User: Here is a nanobody designed against galactoside O-acetyltransferase from Solidesulfovibrio, numbered sequentially along each chain.

Target: MPLPPVPRLLKALRSLLRFAAAHCPVHGVRVALLRRSGIHIGPRAYVNLGFVAVDGFRPGLVSIGEEASLAPGVALVGEASPNNSFLGRRYDVIRRAPVVISDGAWLGVNAVVLPGVTVGRGAIVGAGAVVTRDVPDFAIAAGVPARVIGDVRDRPKRGNDVR

Starting design: QVQLVESGGGLVQAGGSLRLSCAASESIISRYNMGWFRQAPGPEREFVATIRSSSGSTYYRNSVKGRFTISRDNAKNTVYLQMNNMKPEDTAVYYCAAWLSALDSEYLRYEYWGQGTQVTVSS

Modelled complex:
């Protein structure tokens, strides 16, 4: 059964919160506004300016885990819909599915994550990557479409790394 | 058309346990990512747990990790959420979901959601 439409009043309120967040330079306030707009954001996550969630303002489609780091311009797409285009009325082209950024994941500048994708715990997504499939825990994924190119656990540890 | 039906909700005392079931009307749980989401009064709907079709890997929101376990039984076409050591903040309507990632879709239907089951934890 598909999700019901978001009531127009709630959509307008969430849209205003997203607009305010997009122009707020104070990180703590930006995250609070994003949370109020329906995005789950775990403790100590960092969400840079330029972040876009495309979720039709439906709570729960976009989740960002504890200590995840989203560089500027990251887009998380939980709902891909052509809005006014006849394509949505005529063909089955709408994609709606949860996007989950797991704890500690790091997404590079302008990375894009498509509907239904989970980026695993501690995974790294390269700048400009378009993530079309799940990224395993601790994997390094890059490119368009993104491919796994390594594992962060194969990288040298820092001398004072405490985990 | 595939339907997801949640059951097992109800009232439980703090510290207690419940097991939720999500039965699918068709054999899909081996090919779809499955998960549980919840919506409490006031707060946003939030991710709870997921089990991935390809790897069987599980992911949990931090606040339920160690207390909740998601599992699947492909023979019964059912996904479970075992909820232990429950707290009043776990009170919510719990929704089962099934979905494919964007490029895996050869299927006509990309996502499915259940109608929800109420879980109430009294203090």
């Amino acid at each position: 059964m598909p999700l019901p439409p978001v009531p127009r009043l709630l959509k307008a309120l969430r849209s205003l919160l997203r607009f305010a967040a997009a122009h707020c330079p104070v990180h703590g306030v930006r995250v609070a506004l994003l949370r109020r707009s329906g995005i789950h954001i775990g403790p100590r996550a960092y969400v840079n300016l330029g972040f876009v969630a495309v979720d039709g303002f439906r709570p729960g489609l976009v989740s960002i885990g504890e200590e995840a780091s989203l560089a500027p311009g990251v887009a998380l797409v939980g709902e891909a819909s052509p809005n006014n285009s006849f394509l949505g009325r005529r063909y089955d082209v709408i994609r709606r599915a949860p996007v989950v950024i797991s704890d500690g994941a790091w997404l590079g500048v302008n990375a894009v994550v498509l509907p239904g994708v989970t980026v695993g715990r501690g995974a790294i997504v390269g700048a400009g990557a378009v993530v079309t499939r799940d990224v395993p825990d601790f994997a390094i994924a890059a490119g368009v479409p993104a491919r796994v190119i390594g594992d962060v656990r194969d990288r040298p540890k820092r001398g004072n790394d405490v985990r | 058309q595939v339907q997801l039906v949640e059951s097992g909700g109800g009232l439980v005392q703090a510290g207690g346990s419940l097991r939720l079931s999500c039965a699918a009307s068709e054999s899909i749980i081996s090919r779809y990512n499955m998960g549980w989401f919840r919506q409490a009064p006031g707060p946003e709907r939030e991710f709870v747990a997921t089990i991935r079709s390809s790897s069987g890997s599980t992911y949990y929101r931090n606040s339920v990790k160690g207390r909740f376990t998601i599992s699947r039984d492909n023979a019964k076409n059912t996904v479970y959420l075992q909820m232990n050591n429950m707290k009043p903040e776990d009170t919510a309507v719990y929704y089962c979901a099934a979905w494919l990632s964007a490029l895996d879709s050869e299927y006509l239907r990309y996502e499915y959601w259940g109608q929800g089951t109420q879980v109430t934890v009294s203090s």

How does it sit?

Model: Every structure and outcome here is computed; none comes from measurement. The binder's CDR3 lies along target loops at R95–P98, L114–G116 and T132–R133. In CDR2, R52 and Y59 meet target T118. The framework joins in, with F37 and W113 against target P98 and F47 against target V100.

User: Is Y59->W + S101->T + D104->G expected to increase affinity?

Model: No, a large decrease is expected. Binder Y59 rests on target T118, while in CDR3, S101 grazes the target and D104 forms a salt bridge with target R133. Glycine cannot keep that bridge, but the variant has no reliable pose to show what goes wrong.

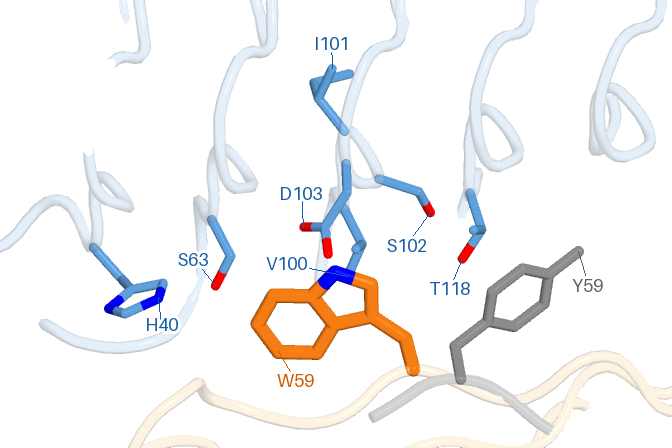
Y59->W near target V100, S102 and T118, with the old side chain gray, the new one orange and target residues blue. Throughout, dashed lines are the polar contacts of just the one model drawn; only those that persist from model to model count as bonds in the text.

User: Does R52->S + Y59->H + R109->F lose predicted affinity?

Model: Yes, predicted affinity is lost. Binder R52 hydrogen-bonds to target G116 and T118 and pairs with target D134. Serine is shorter and uncharged, and histidine makes position 59 more polar. R109, in CDR3, only brushes the target. The new pose is uncertain, so blame cannot be assigned.

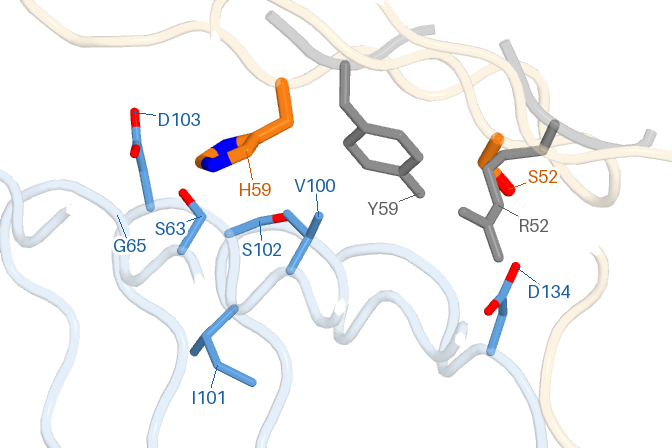
Y59->H and R52->S near target V100, S102 and D134.

User: What's the likely effect of W99->Y + D104->Y + E111->H?

Model: A loss in binding is predicted. Binder W99, in CDR3, covers target A97, P98 and G116 and hydrogen-bonds to the G116 backbone. Tyrosine offers a smaller ring, and the other replacements remove the acids paired with target R133 and R96. These are possible costs only, since no dependable pose emerges.

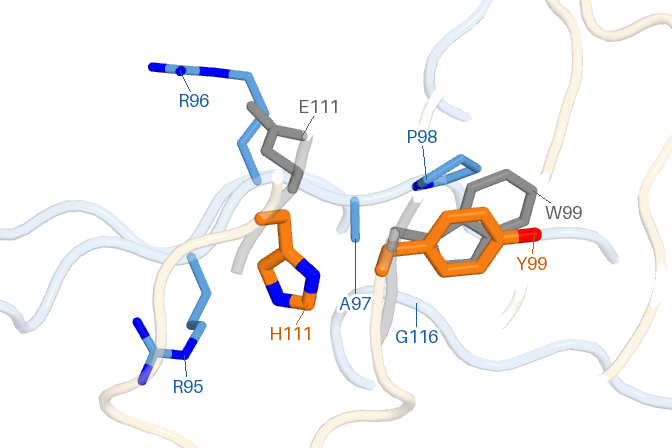
W99->Y and E111->H near target R96, A97, P98 and G116.

User: Should Y59->N + D104->H + E111->D raise predicted affinity?

Model: No, it should fall steeply. The binder gives up the ring against target T118 and the acid facing target R133. Aspartate keeps the charge at 111 but has less reach toward target R96. The model cannot place this variant with confidence.

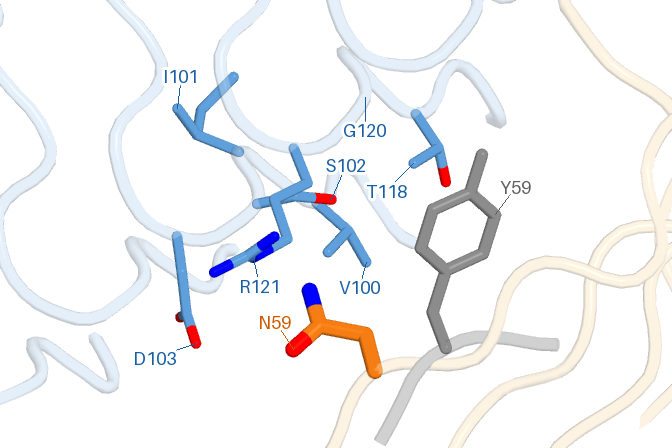
Y59->N near target V100, S102 and T118.

User: Does L103->W + D104->F + Y110->H weaken predicted binding?

Model: Yes, greatly. In the binder's CDR3, L103 leans on target T132 and Y110 on target R95. Two adjacent bulky rings, one replacing the partner of target R133, may be hard to fit, though there is no trustworthy pose to check.

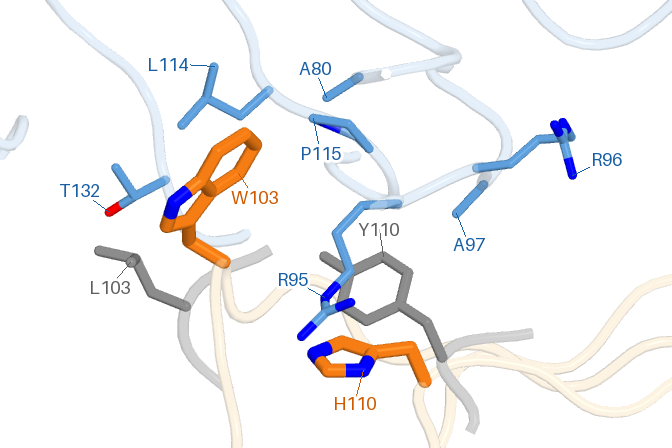
L103->W and Y110->H near target R95, P115 and T132.

User: What's the likely effect of R52->F + L103->R + D104->N?

Model: A large loss in binding is expected. Phenylalanine cannot make binder R52's hydrogen bonds. The CDR3 replacements add a positive charge and remove a negative one near target R133, which could be repulsive. With the pose unresolved, that remains a guess.

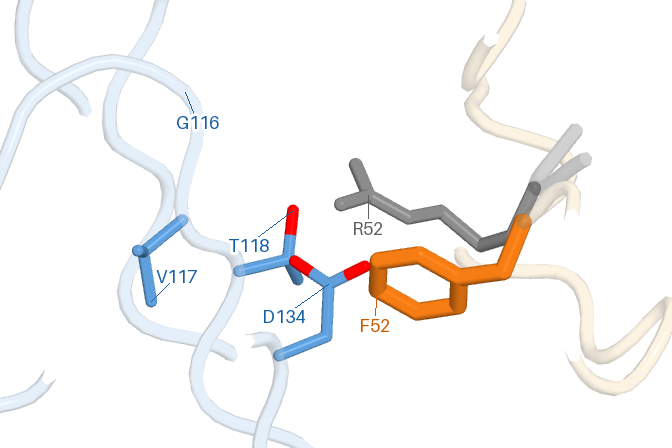
R52->F near target G116, T118 and D134.

User: Is L100->H + R109->V + Y110->M expected to improve affinity?

Model: No, a sharp drop is expected. Binder L100 and R109, both in CDR3, hardly meet the target, while Y110 lies against target R95. Those modest contacts do not explain the size of the drop, and the variant's placement is unclear.

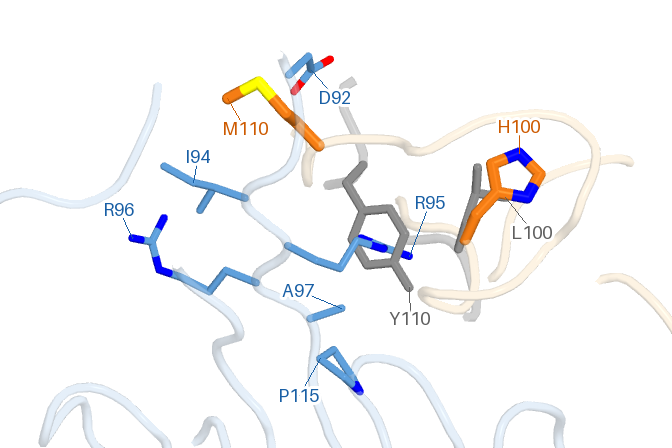
Y110->M and L100->H near target R95, A97 and P115.

User: Does the R52->K + L100->F + Y110->W variant lose predicted affinity?

Model: Yes, a great deal. Lysine keeps the binder's charge near target D134 but has fewer hydrogen-bonding options than arginine. The larger rings at 100 and 110 might crowd CDR3 near target R95 and A97, although no firm pose supports this.

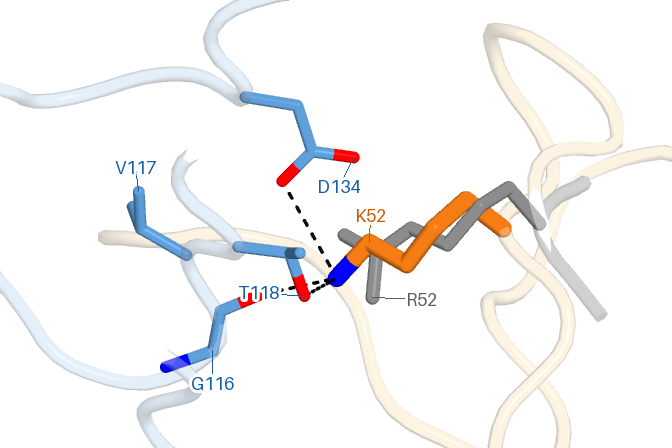
R52->K near target G116, T118 and D134.

User: What's the likely effect of N33->Q + Y59->H + S105->G?

Model: The variant is predicted to bind more weakly. Binder N33, in CDR1, skims target G116, and S105, in CDR3, skims target R95. Only Y59 has a substantial contact to lose, yet the pose is again uncertain and the cause is not isolated. The starting design remains the running best.

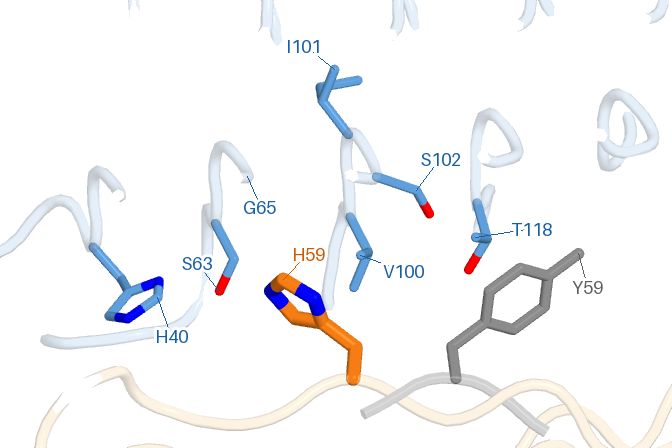
Y59->H near target S63, V100 and T118.

User: Is Y59->F + A102->S + E106->Y expected to increase affinity?

Model: Yes, a large increase is expected, and this becomes the running best. Without its hydroxyl, the binder's ring at 59 moves from target T118 to target S63, G65, V100 and S102, suggesting that this patch suits a nonpolar ring.

In CDR3, binder A102 lay against target L114 and bonded to the P115 backbone; the serine instead meets target R133. Position 106 has no lasting contact before or after. Binder N33 gains a hydrogen bond to target D134, while E111 loses its bridge to target R96. The three replacements share the credit.

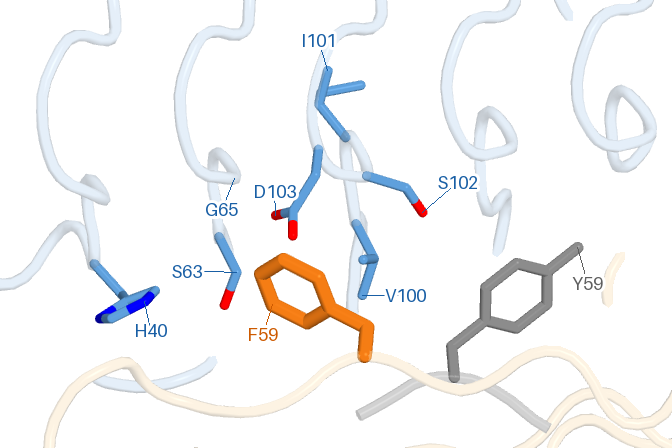
Y59->F near target S63, G65, V100 and S102.

User: Does R52->T + F59->Y + E111->L lose predicted affinity?

Model: Yes, heavily, so it is not kept. Binder T52 still touches target T118 but lacks arginine's bridges to target D134 and D137. With its hydroxyl back, binder Y59 hydrogen-bonds to target D137 and leaves target S63 and G65. Position 111 stays marginal. Either CDR2 replacement could be responsible.

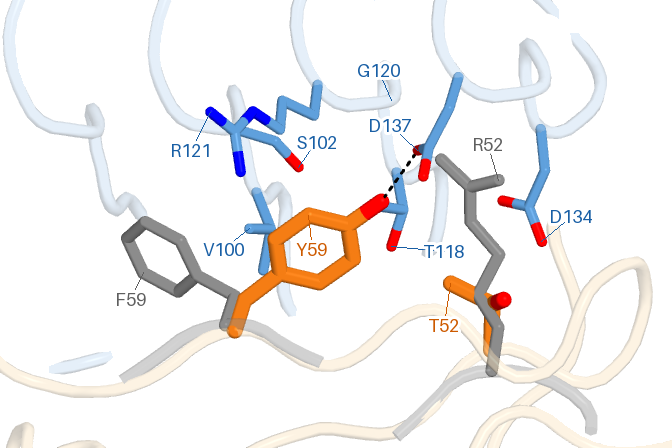
F59->Y and R52->T near target V100, T118, D134 and D137.

User: What's the likely effect of T50->H + F59->D + W99->F?

Model: A large loss in binding is predicted. Binder T50, in CDR2, just reaches target V100, where histidine adds bulk. Aspartate puts a charge where F59 packs, and phenylalanine lacks W99's hydrogen-bond donor for target G116. Each is a plausible cost, but no convincing pose forms.

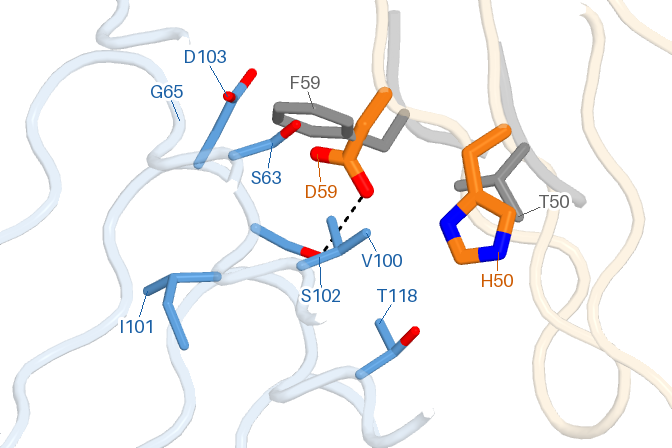
F59->D and T50->H near target S63, G65 and V100.

User: Should N33->M + L103->F + D104->G raise predicted affinity?

Model: No, a large decrease is predicted. Binder M33 touches target P98 but cannot make asparagine's hydrogen bonds to target G116 and D134. In CDR3, L103's contact with target R95 and D104's bridge to target R133 vanish without substitutes. Binder E111 regains its bridge to target R96, apparently too little to compensate.

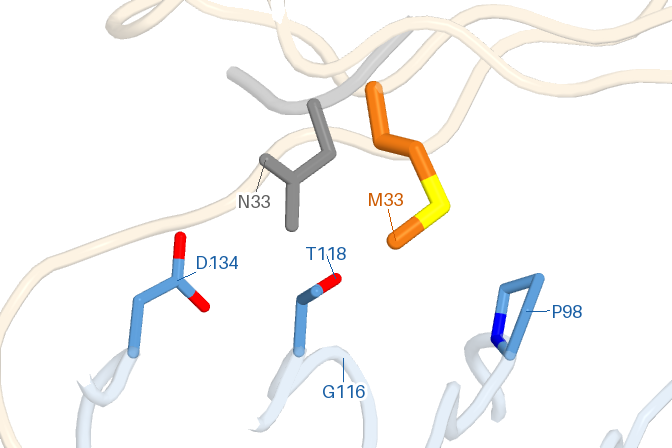
N33->M near target P98, G116 and D134.

User: Does S101->Q + L103->Y + E111->L lose predicted affinity?

Model: No, it gains predicted affinity and becomes the running best. Binder S101 simply lay against target D134; glutamine hydrogen-bonds to that residue's backbone and packs against target R133. Position 103 moves from target R95 to T132 and R133, where tyrosine bonds backbone to backbone with the first and also hydrogen-bonds to the second.

Between them, binder S102 gains backbone bonds to target P115 and T132, while L111 stays peripheral. A closer fit of CDR3 along the target's backbone probably explains the gain.

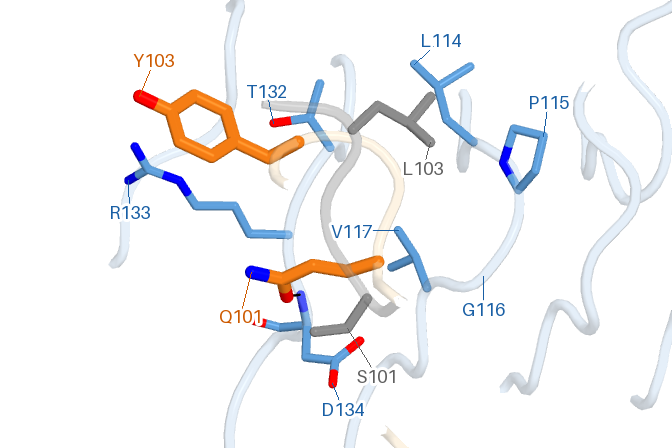
S101->Q and L103->Y near target T132, R133 and D134.

User: What's the likely effect of R52->E + S102->N + L111->F?

Model: Likely a large loss in predicted binding. Binder R52 now pairs with target D137 and touches target D134, so glutamate would face two like charges. Asparagine may be too big where binder S102 nestles against target L114 and T132. L111 has little contact to lose. These are inferences, as the variant has no credible pose of its own.

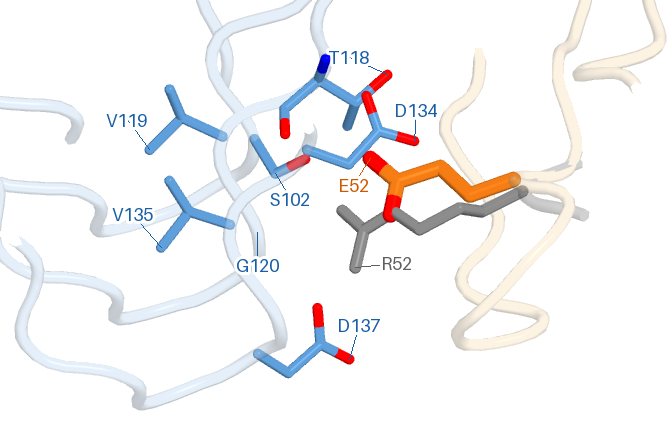
R52->E near target T118, D134 and D137, with the variant laid onto the earlier design's pose.

User: Is R52->F + F59->Y + S105->Q expected to increase affinity?

Model: No, a large decrease is expected. The binder gets a nonpolar ring beside target D134 and D137, regains the hydroxyl at 59, and loses a serine that hydrogen-bonds to target R95. The pose is unreliable, though both rounds that restore Y59 fare badly.

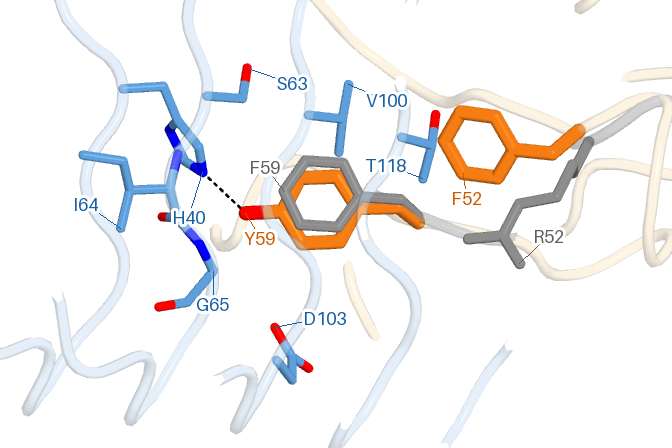
F59->Y and R52->F near target S63, G65, V100 and T118.

User: Does R52->T + Y110->Q lose predicted affinity?

Model: No, predicted affinity rises, making this the running best. Binder T52 keeps the contact with target T118 but drops the bridge to target D137 and the bond to the V135 backbone. Binder Y110 hydrogen-bonded to the backbone of target I94 and R96; glutamine keeps the R96 bond and adds one to P115, linking two target loops.

Binder N33 also gains a bond to the backbone of target G116. Neither replacement is tested alone, but R52 is evidently dispensable here. Since T52 and L111 both appear in improved designs, the earlier loss that included them points toward F59->Y.

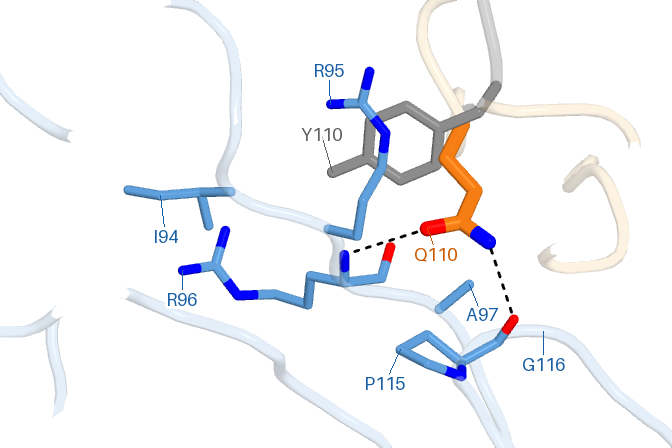
Y110->Q near target R95, R96, A97 and P115.

User: Which design is best overall?

Model: This last one, predicted to bind far better than the start. It carries R52->T + Y59->F + S101->Q + A102->S + L103->Y + E106->Y + Y110->Q + E111->L.

Final design: QVQLVESGGGLVQAGGSLRLSCAASESIISRYNMGWFRQAPGPEREFVATITSSSGSTFYRNSVKGRFTISRDNAKNTVYLQMNNMKPEDTAVYYCAAWLQSYDSYYLRQLYWGQGTQVTVSS

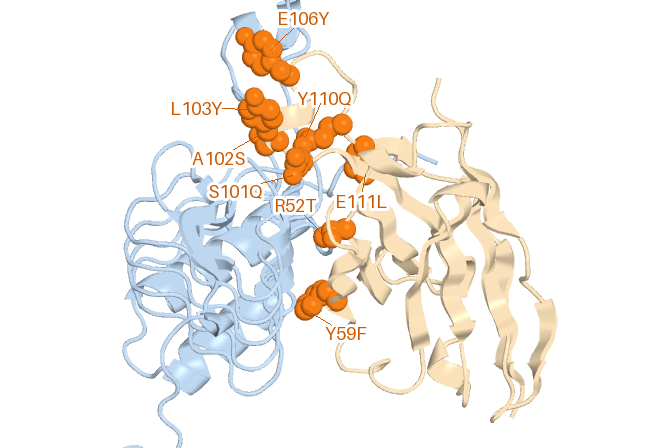
The whole final complex, with the target pale blue, the binder pale orange and side chains that differ from the start as orange spheres.

User: What does this target want from a binder?

Model: The predictions favor two aromatic anchors: binder F59 on the target patch around S63, G65 and V100, and binder W99 across target A97, P98 and G116. Framework F37, F47 and W113 extend the packing.

They also favor neutral polar residues that bond to the target's loop backbones. Binder N33 reaches target G116, and Q110 reaches target R96 and P115. Binder Q101, a small S102 and Y103 follow target T132–D134. Threonine suffices at binder 52, and 111 needs no acid.

The predictions disfavor polar or larger rings and charge at binder 59, an acid or ring at 52, and smaller rings at 99. Keeping binder D104 is prudent, since every variant replacing it does worse, although its salt bridge is absent from the final interface. Because replacements always come in groups, each single-position preference remains an inference.